User: The target is the bacterial transcription elongation factor GreA: MQEQILLTVSGHEKIKKELQDLKNRRLKISQRIKTAREFGDLSENSEYEDAKNEQSFVEGRILELEEMLRRAKVLTKNGTDKVELGSTVILKIDGQSPEYTIVGASESDPGTGKISVDSPLGHSLMGCAKGEEVEILTPNGKMACEVVAIK

The starting design is a 68-residue minibinder: QRYTAEDIRESPRFRRGVEAAIEELGLSEEEAATRFFIDWFLGKPFPSPRLREAHREFSREYLRALRQ

Computed backbone of the complex, before any changes:
Amino acid sequence: MQEQILLTVSGHEKIKKELQDLKNRRLKISQRIKTAREFGDLSENSEYEDAKNEQSFVEGRILELEEMLRRAKVLTKNGTDKVELGSTVILKIDGQSPEYTIVGASESDPGTGKISVDSPLGHSLMGCAKGEEVEILTPNGKMACEVVAIK
Amino acid sequence: QRYTAEDIRESPRFRRGVEAAIEELGLSEEEAATRFFIDWFLGKPFPSPRLREAHREFSREYLRALRQ
């Protein structure tokens, strides 16, 4: 049994769109290569080699995304009473109020506020209600984290 | 037997991540410890196989300890 990849609806749609764009690129690259061979347009080896390198990258990325889609399980947010995959939470931690969206591991981008459900922080927040406090063990001791709001 | 902050600091798995960060990112020991923990805690992708493996090993230890 293959392991499932958990995705938000938005994440799943994003992968599907990227896959379609890559398939369109694949067709254009194939036509470029075919035209160069048939027309006798051999201006430079580097131009042909660039097209072949792009083809290789595109095919590899297509295989990767198709595998992700085969393994995908899309979960929808059911409400705002508990933290779940897809929730956006406002926290109070260490005197700050960061905002994070809980996403699947493949969608993680902490720099834009998307944290993985598999990360220590994301894992600790799952199932919490508004106003609930969780303790986080750090190398410097325990730190309290309060869920201020769930969107 | 409770898992403590000292257990983290003394964990060979955590220390390997810190050492990798020192060597690969050119950080001081203090900066590397902070950087590795924060990136791990938030789930930020690590740039090298060595850092990713350290992350994986430490995660298994940490999450197992917290469930007990």

Where do they meet?

Expert: At two neighboring patches. Binder Y3, A5, I8, R9, F14, F37 and Y62 gather around target L137, T138 and P139. Binder W40 and F41 cover target P120, L121 and I136, while binder L42 reaches target P110. These structures are computed, and every effect is judged from a predicted interface, with nothing measured in a lab.

User: What does F37W do?

Expert: Binder F37, in helix 3, rests on target T138 and P139. Predicted affinity falls. Tryptophan keeps both contacts and adds target M143, so the contacts alone don't explain the drop.

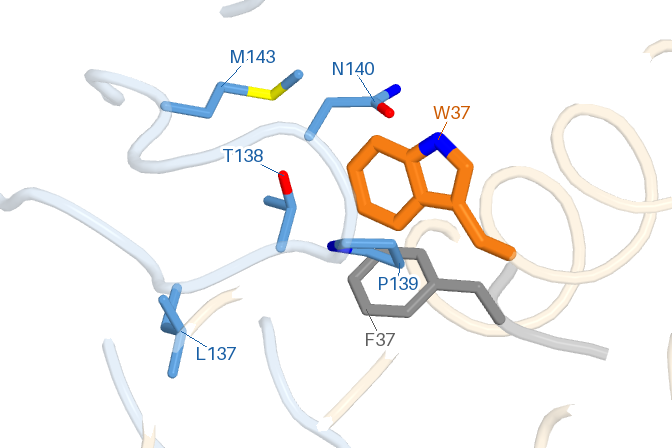
F37W beside target L137 to N140 and M143, with the old side chain gray, the new one orange and target residues blue. Throughout, dashed lines are the polar contacts of just the one model drawn; some don't hold up in repeat predictions, and the text doesn't count them.

User: And T4V/R9W/F14W/L42F?

Expert: Binder T4 grazes target L137, and binder L42 meets target P110. Binder R9 and F14 lie against target P139, with R9 hydrogen bonding to its backbone. The variant underperforms in silico and has no reliable pose. Losing the arginine's bond may contribute, but no substitution is isolated.

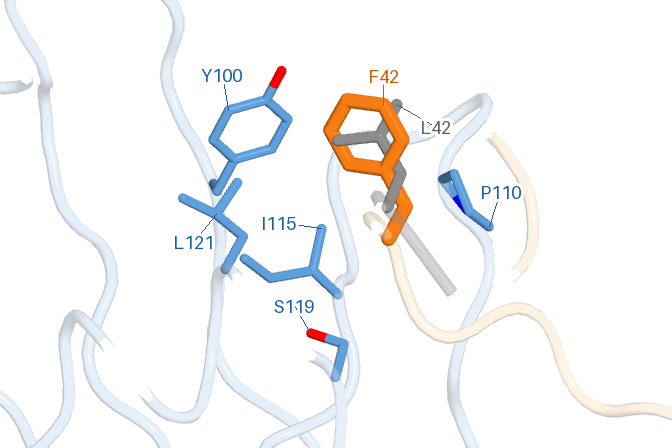
L42F with target Y100, P110, I115, S119 and L121.

User: What about W40F?

Expert: Binder W40, in helix 3, leans on target P120. Predicted affinity rises, making this the baseline. Phenylalanine keeps the contact, and binder Y62 joins it on P120. Aromatic faces pair well with proline, and the smaller ring may leave room for the tyrosine.

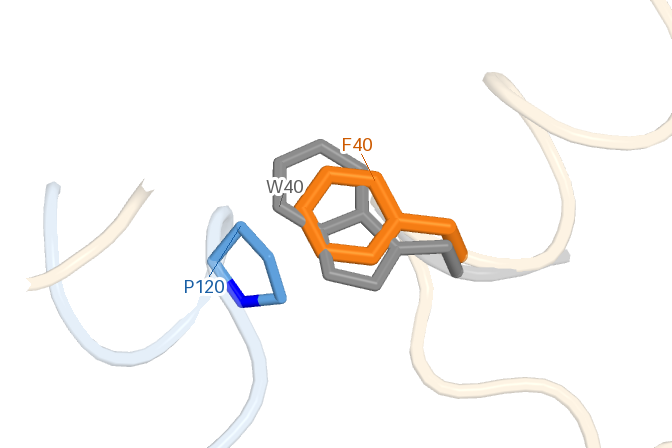
W40F beside target P120.

User: How does F37M/F41M/L42S compare with that baseline?

Expert: Binder F37 covers target T138 and P139, while binder L42 now only skims the target. Binder F41 nestles among target P120, L121 and I136, bonding backbone to backbone with L121. Predicted affinity decreases sharply, and the binder cannot be placed with confidence. Flexible methionines and a small serine may supply too little shaped, nonpolar surface.

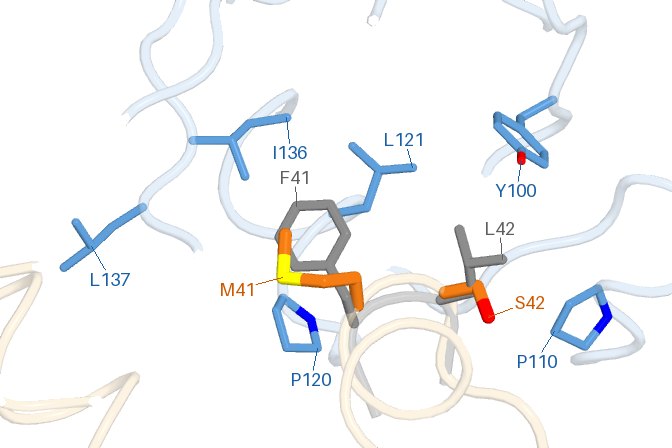
F41M and L42S laid onto the earlier pose, near target Y100, P120, L121 and I136.

User: What if F41L is the only change to those contacts?

Expert: Predicted affinity holds about steady, and the baseline keeps F41. Leucine touches the same target residues and preserves the backbone bond, suggesting that this hydrophobic spot doesn't require a ring.

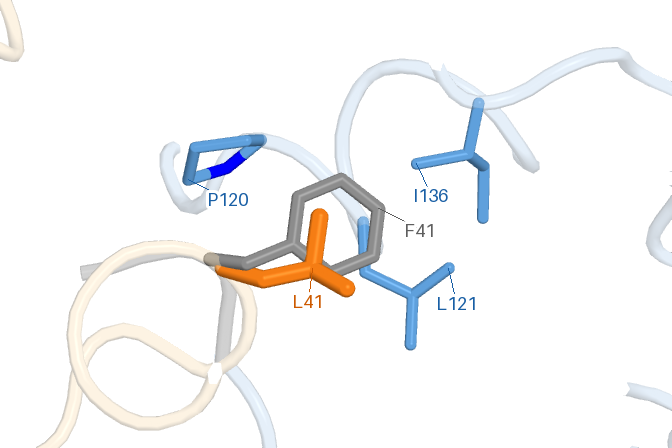
F41L among target P120, L121 and I136.

User: And F37Q, at the ring over target T138 and P139?

Expert: The predicted effect is strongly negative. The binder shifts, glutamine retains only target P139, and binder F41 stops packing against target L121. A polar, flexible side chain probably cannot seat helix 3 as the ring does.

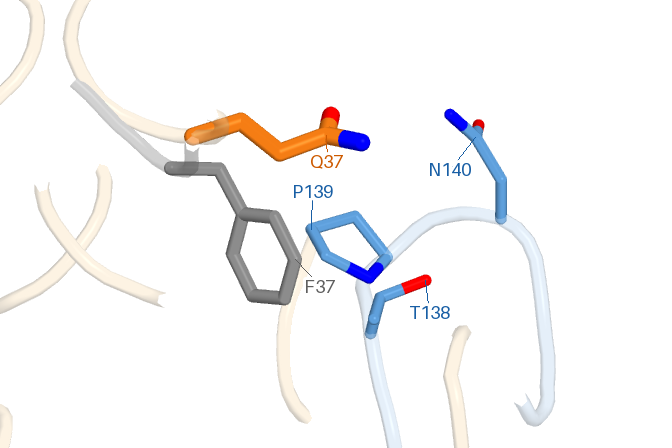
F37Q near target T138, P139 and N140, with the old binder laid onto the new pose.

User: What happens with F40Y/L42V/L63Y/L66F?

Expert: Binder F40 sits on target P120, and binder L63, in helix 4, on target P120 and H123. Binder L42 makes glancing contact, and L66 nothing steady. Predicted affinity falls steeply. No dependable pose emerges, leaving the cause unclear.

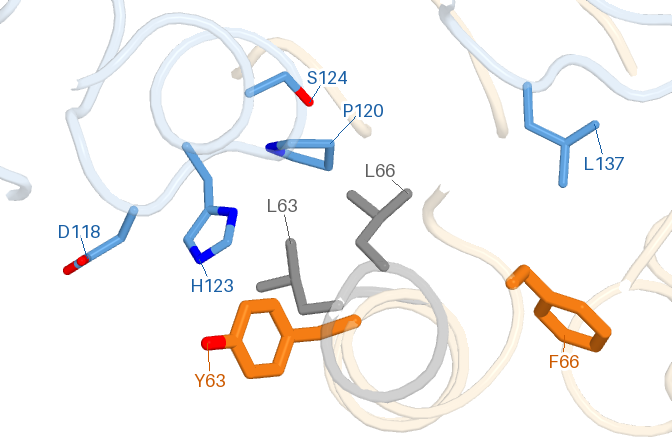
L63Y and L66F laid onto the earlier pose, near target P120, H123 and L137.

User: F37W/F40H/F41L changes the helix 3 rings facing both patches. How does it fare?

Expert: It roughly ties the baseline in silico and isn't carried forward. Binder W37 adds target L137, and binder H40 stays on target P120. Binder L41 loses target I136 but keeps its backbone bond. Gains and losses may cancel.

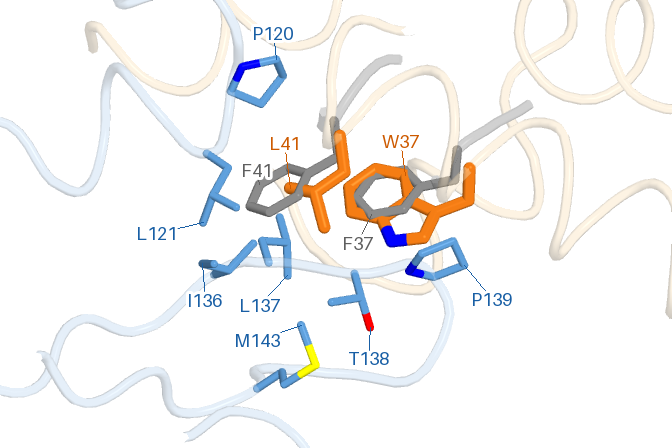
F41L and F37W with target P120, L121, I136 to P139 and M143.

User: And F41N/L42F/R67M?

Expert: Binder F41 occupies the patch around target L121, with binder L42 at its edge, and binder R67 has no stable partner. Predicted affinity decreases greatly. In a shifted pose, asparagine retains only target P120 and loses the backbone bond, while binder F42 moves onto target I93, Y100, L121 and M143. The hydrophobic patch seems to take the new ring in place of the polar asparagine.

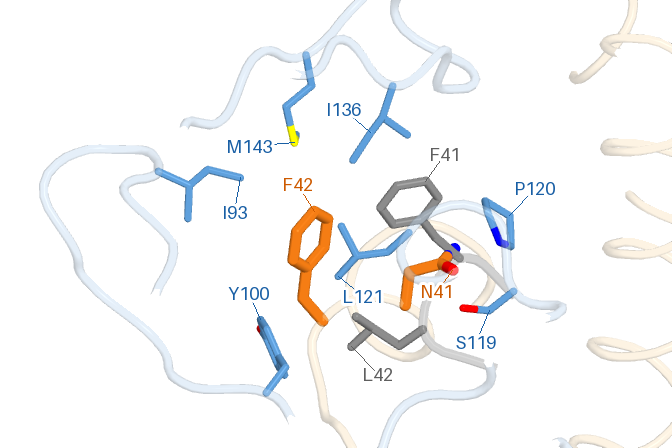
F41N and L42F with target I93, Y100, P120, L121 and M143.

User: What does F37W alone do at target T138 and P139, now that the binder has F40?

Expert: The predicted effect is about neutral, so F37 stays. Tryptophan keeps those contacts and extends to target L137. It was unfavorable alongside binder W40, so perhaps two tryptophans a helical turn apart are too bulky to sit well.

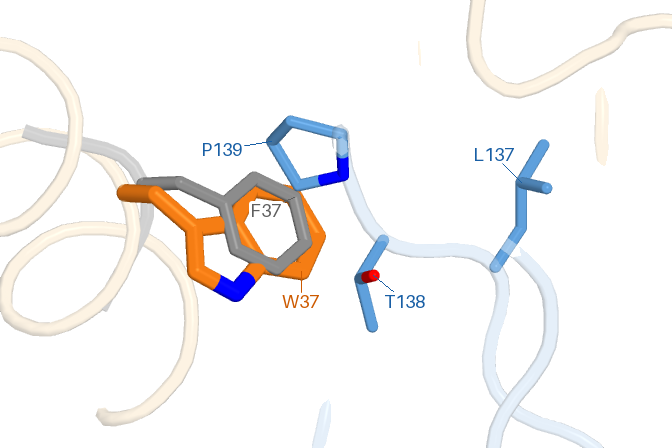
F37W against target L137, T138 and P139.

User: What about T4D/A5F/F37Y?

Expert: Binder T4 brushes target L137, and binder A5 and F37 both touch target P139. This variant underperforms badly in silico, with no trustworthy pose. A large ring replacing alanine could crowd the proline, though the new charge or hydroxyl could also matter.

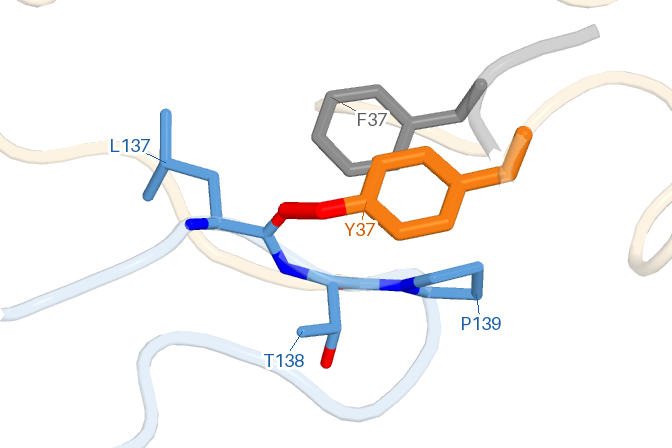
F37Y beside target L137, T138 and P139.

User: And F37M/F40L/F41L/L42Q?

Expert: This replaces the helix 3 rings over both patches, along with the lightly engaged L42. Predicted affinity falls a long way. Binder Q42 gains a hydrogen bond to target Y100, but binder M37 loses target T138, and binder L41 no longer packs against target L121. The new bond probably cannot repay the thinner packing.

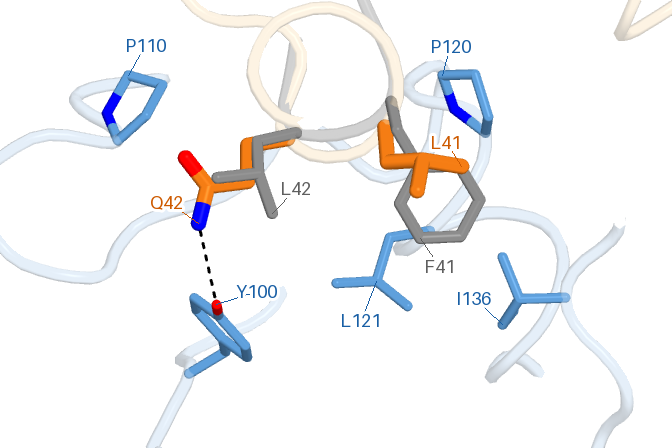
F41L and L42Q with target Y100, P110, P120, L121 and I136.

User: How about F40L/F41L/L42Y/L66Y?

Expert: Binder F40 and F41 hold the patch around target P120, whereas binder L42 and L66 contribute little contact. The predicted effect is heavily negative. The binder slides, bonding through its backbone to target Y100, and binder Y3 and Y62 lose their packing on target L137. Since F41L alone is tolerated, the other substitutions or the combination are likely responsible.

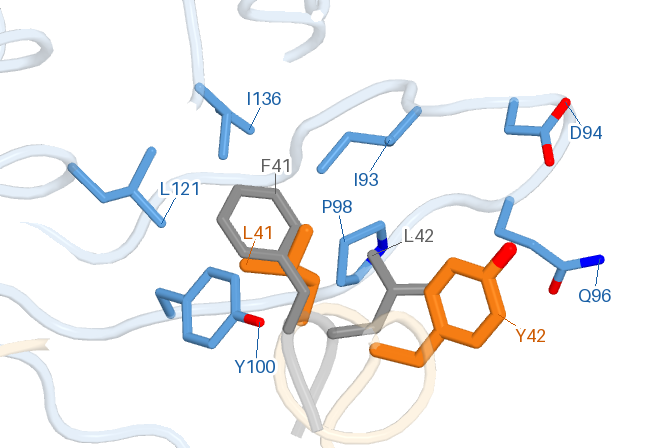
L42Y and F41L near target Q96, P98 and Y100, with the old binder laid onto the new pose.

User: What comes of L42F/G43A/L66W?

Expert: Binder L42 and the loop residue G43 skim the area around target P110, and binder L66 has no lasting contact. There is a large decrease in predicted affinity. Binder F42 gains packing on target Y100 and L121, and binder P45 on target P110, so the contacts don't account for it. The loop may need glycine's flexibility.

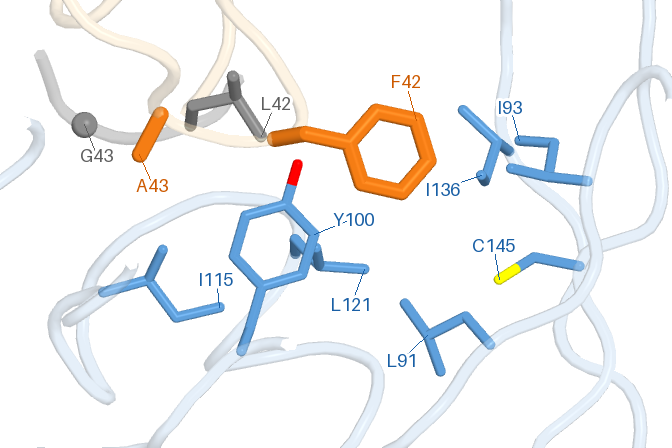
L42F and G43A with target I93, Y100, I115, L121 and I136.

User: And F37K, over target T138 and P139?

Expert: Predicted affinity decreases. Lysine hardly reaches P139, and the pose moves. Binder F40 leaves target P120, and binder F41 loses both its packing and its backbone bond with target L121. As with glutamine, removing the ring appears to unsettle the neighboring patch.

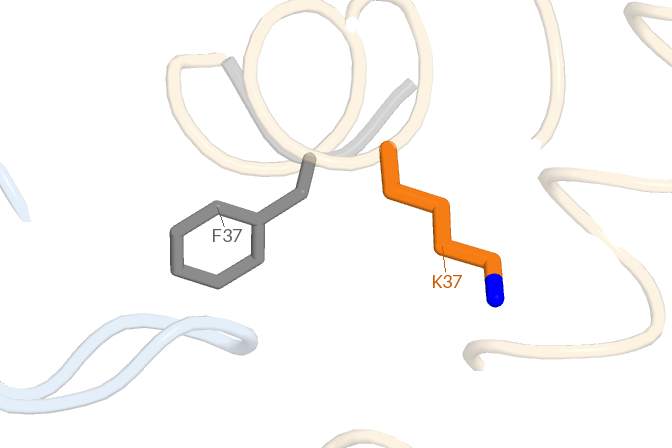
F37K, with the old binder laid onto the new pose.

User: What does E23D/F37W/L63F do?

Expert: Binder E23, in helix 2, has no steady target contact. Binder F37 lies on target T138 and P139, and binder L63 on target P120 and H123. The variant outperforms in silico and becomes the baseline.

Binder W37 adds target L137, and binder F63 keeps the leucine's partners. Binder F41 gains target I93 and M143, and the backbone of binder G43 bonds to target S108, though binder F14 leaves target P139. F37W alone is neutral here, so an aromatic ring against proline and histidine is a plausible contributor, but L63F isn't isolated.

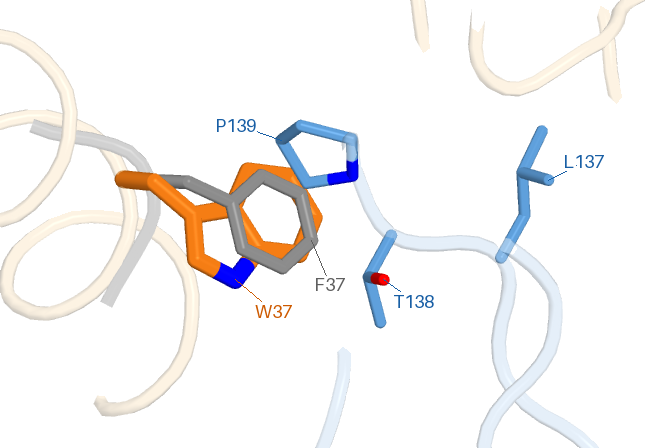
F37W with target L137, T138 and P139.

User: And D7S/I38Q/F41L/P45N?

Expert: Binder D7 and I38 have no stable target contacts, and binder P45 grazes target S108. Binder F41 touches target I93, P120, L121, I136 and M143. Predicted affinity increases, and these substitutions are kept.

Binder N45 hydrogen bonds to the backbone of target A105 and S108. Binder L41 gives up target I93 and P120, but its backbone adds a bond to target S119, and binder L42 settles onto target Y100 and I115. The added bonds may secure this edge of the interface, although no single substitution can take the credit.

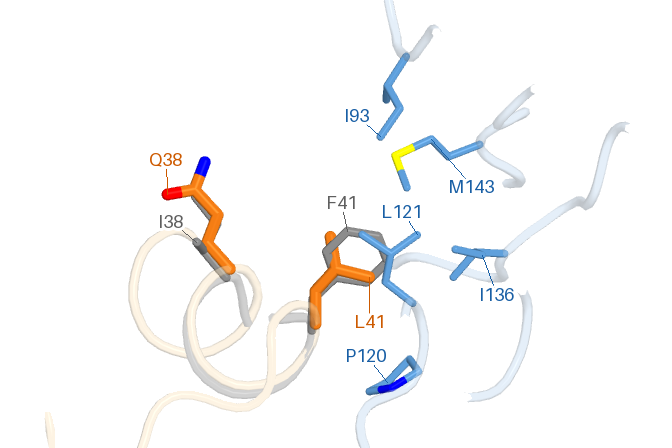
F41L and I38Q with target I93, P120, L121, I136 and M143.

User: Which design is best overall?

Expert: That last variant, whose predicted affinity is far above the start's and whose interface is modelled confidently. It carries D7S/E23D/F37W/I38Q/W40F/F41L/P45N/L63F: QRYTAESIRESPRFRRGVEAAIDELGLSEEEAATRFWQDFLLGKNFPSPRLREAHREFSREYFRALRQ

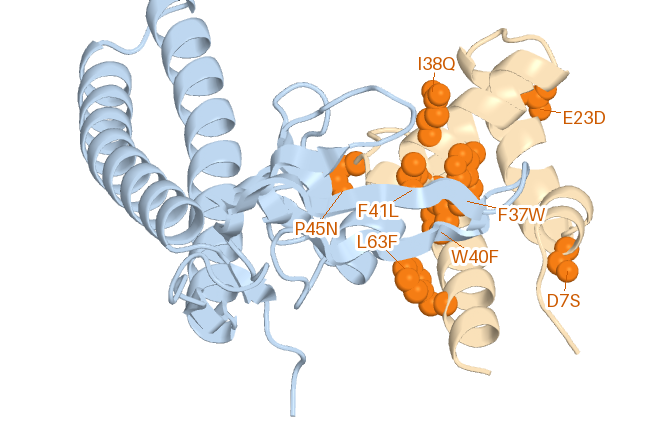
The final complex, with the target pale blue, the binder pale orange and side chains that differ from the start as orange spheres.

User: So what does this target want from a binder?

Expert: The predictions favor nonpolar cover over both patches. Target L137 to P139 takes phenylalanine or tryptophan at binder position 37, surrounded by binder Y3, A5, I8 and F14, with binder R9 and Y62 bonding to the target backbone. Target P120 suits binder F40, Y62 and F63. Target L121 and I136 accept phenylalanine or leucine at binder position 41, whose backbone bonds to L121. At the edge, the best design uses L42 for packing and G43 and N45 for hydrogen bonds.

The predictions disfavor glutamine or lysine at binder position 37, and prefer phenylalanine to tryptophan at 40. Every variant replacing L42 also underperforms, though always with other substitutions present. Extra contacts alone are a poor guide, and every variant that shifts the pose has lower predicted affinity.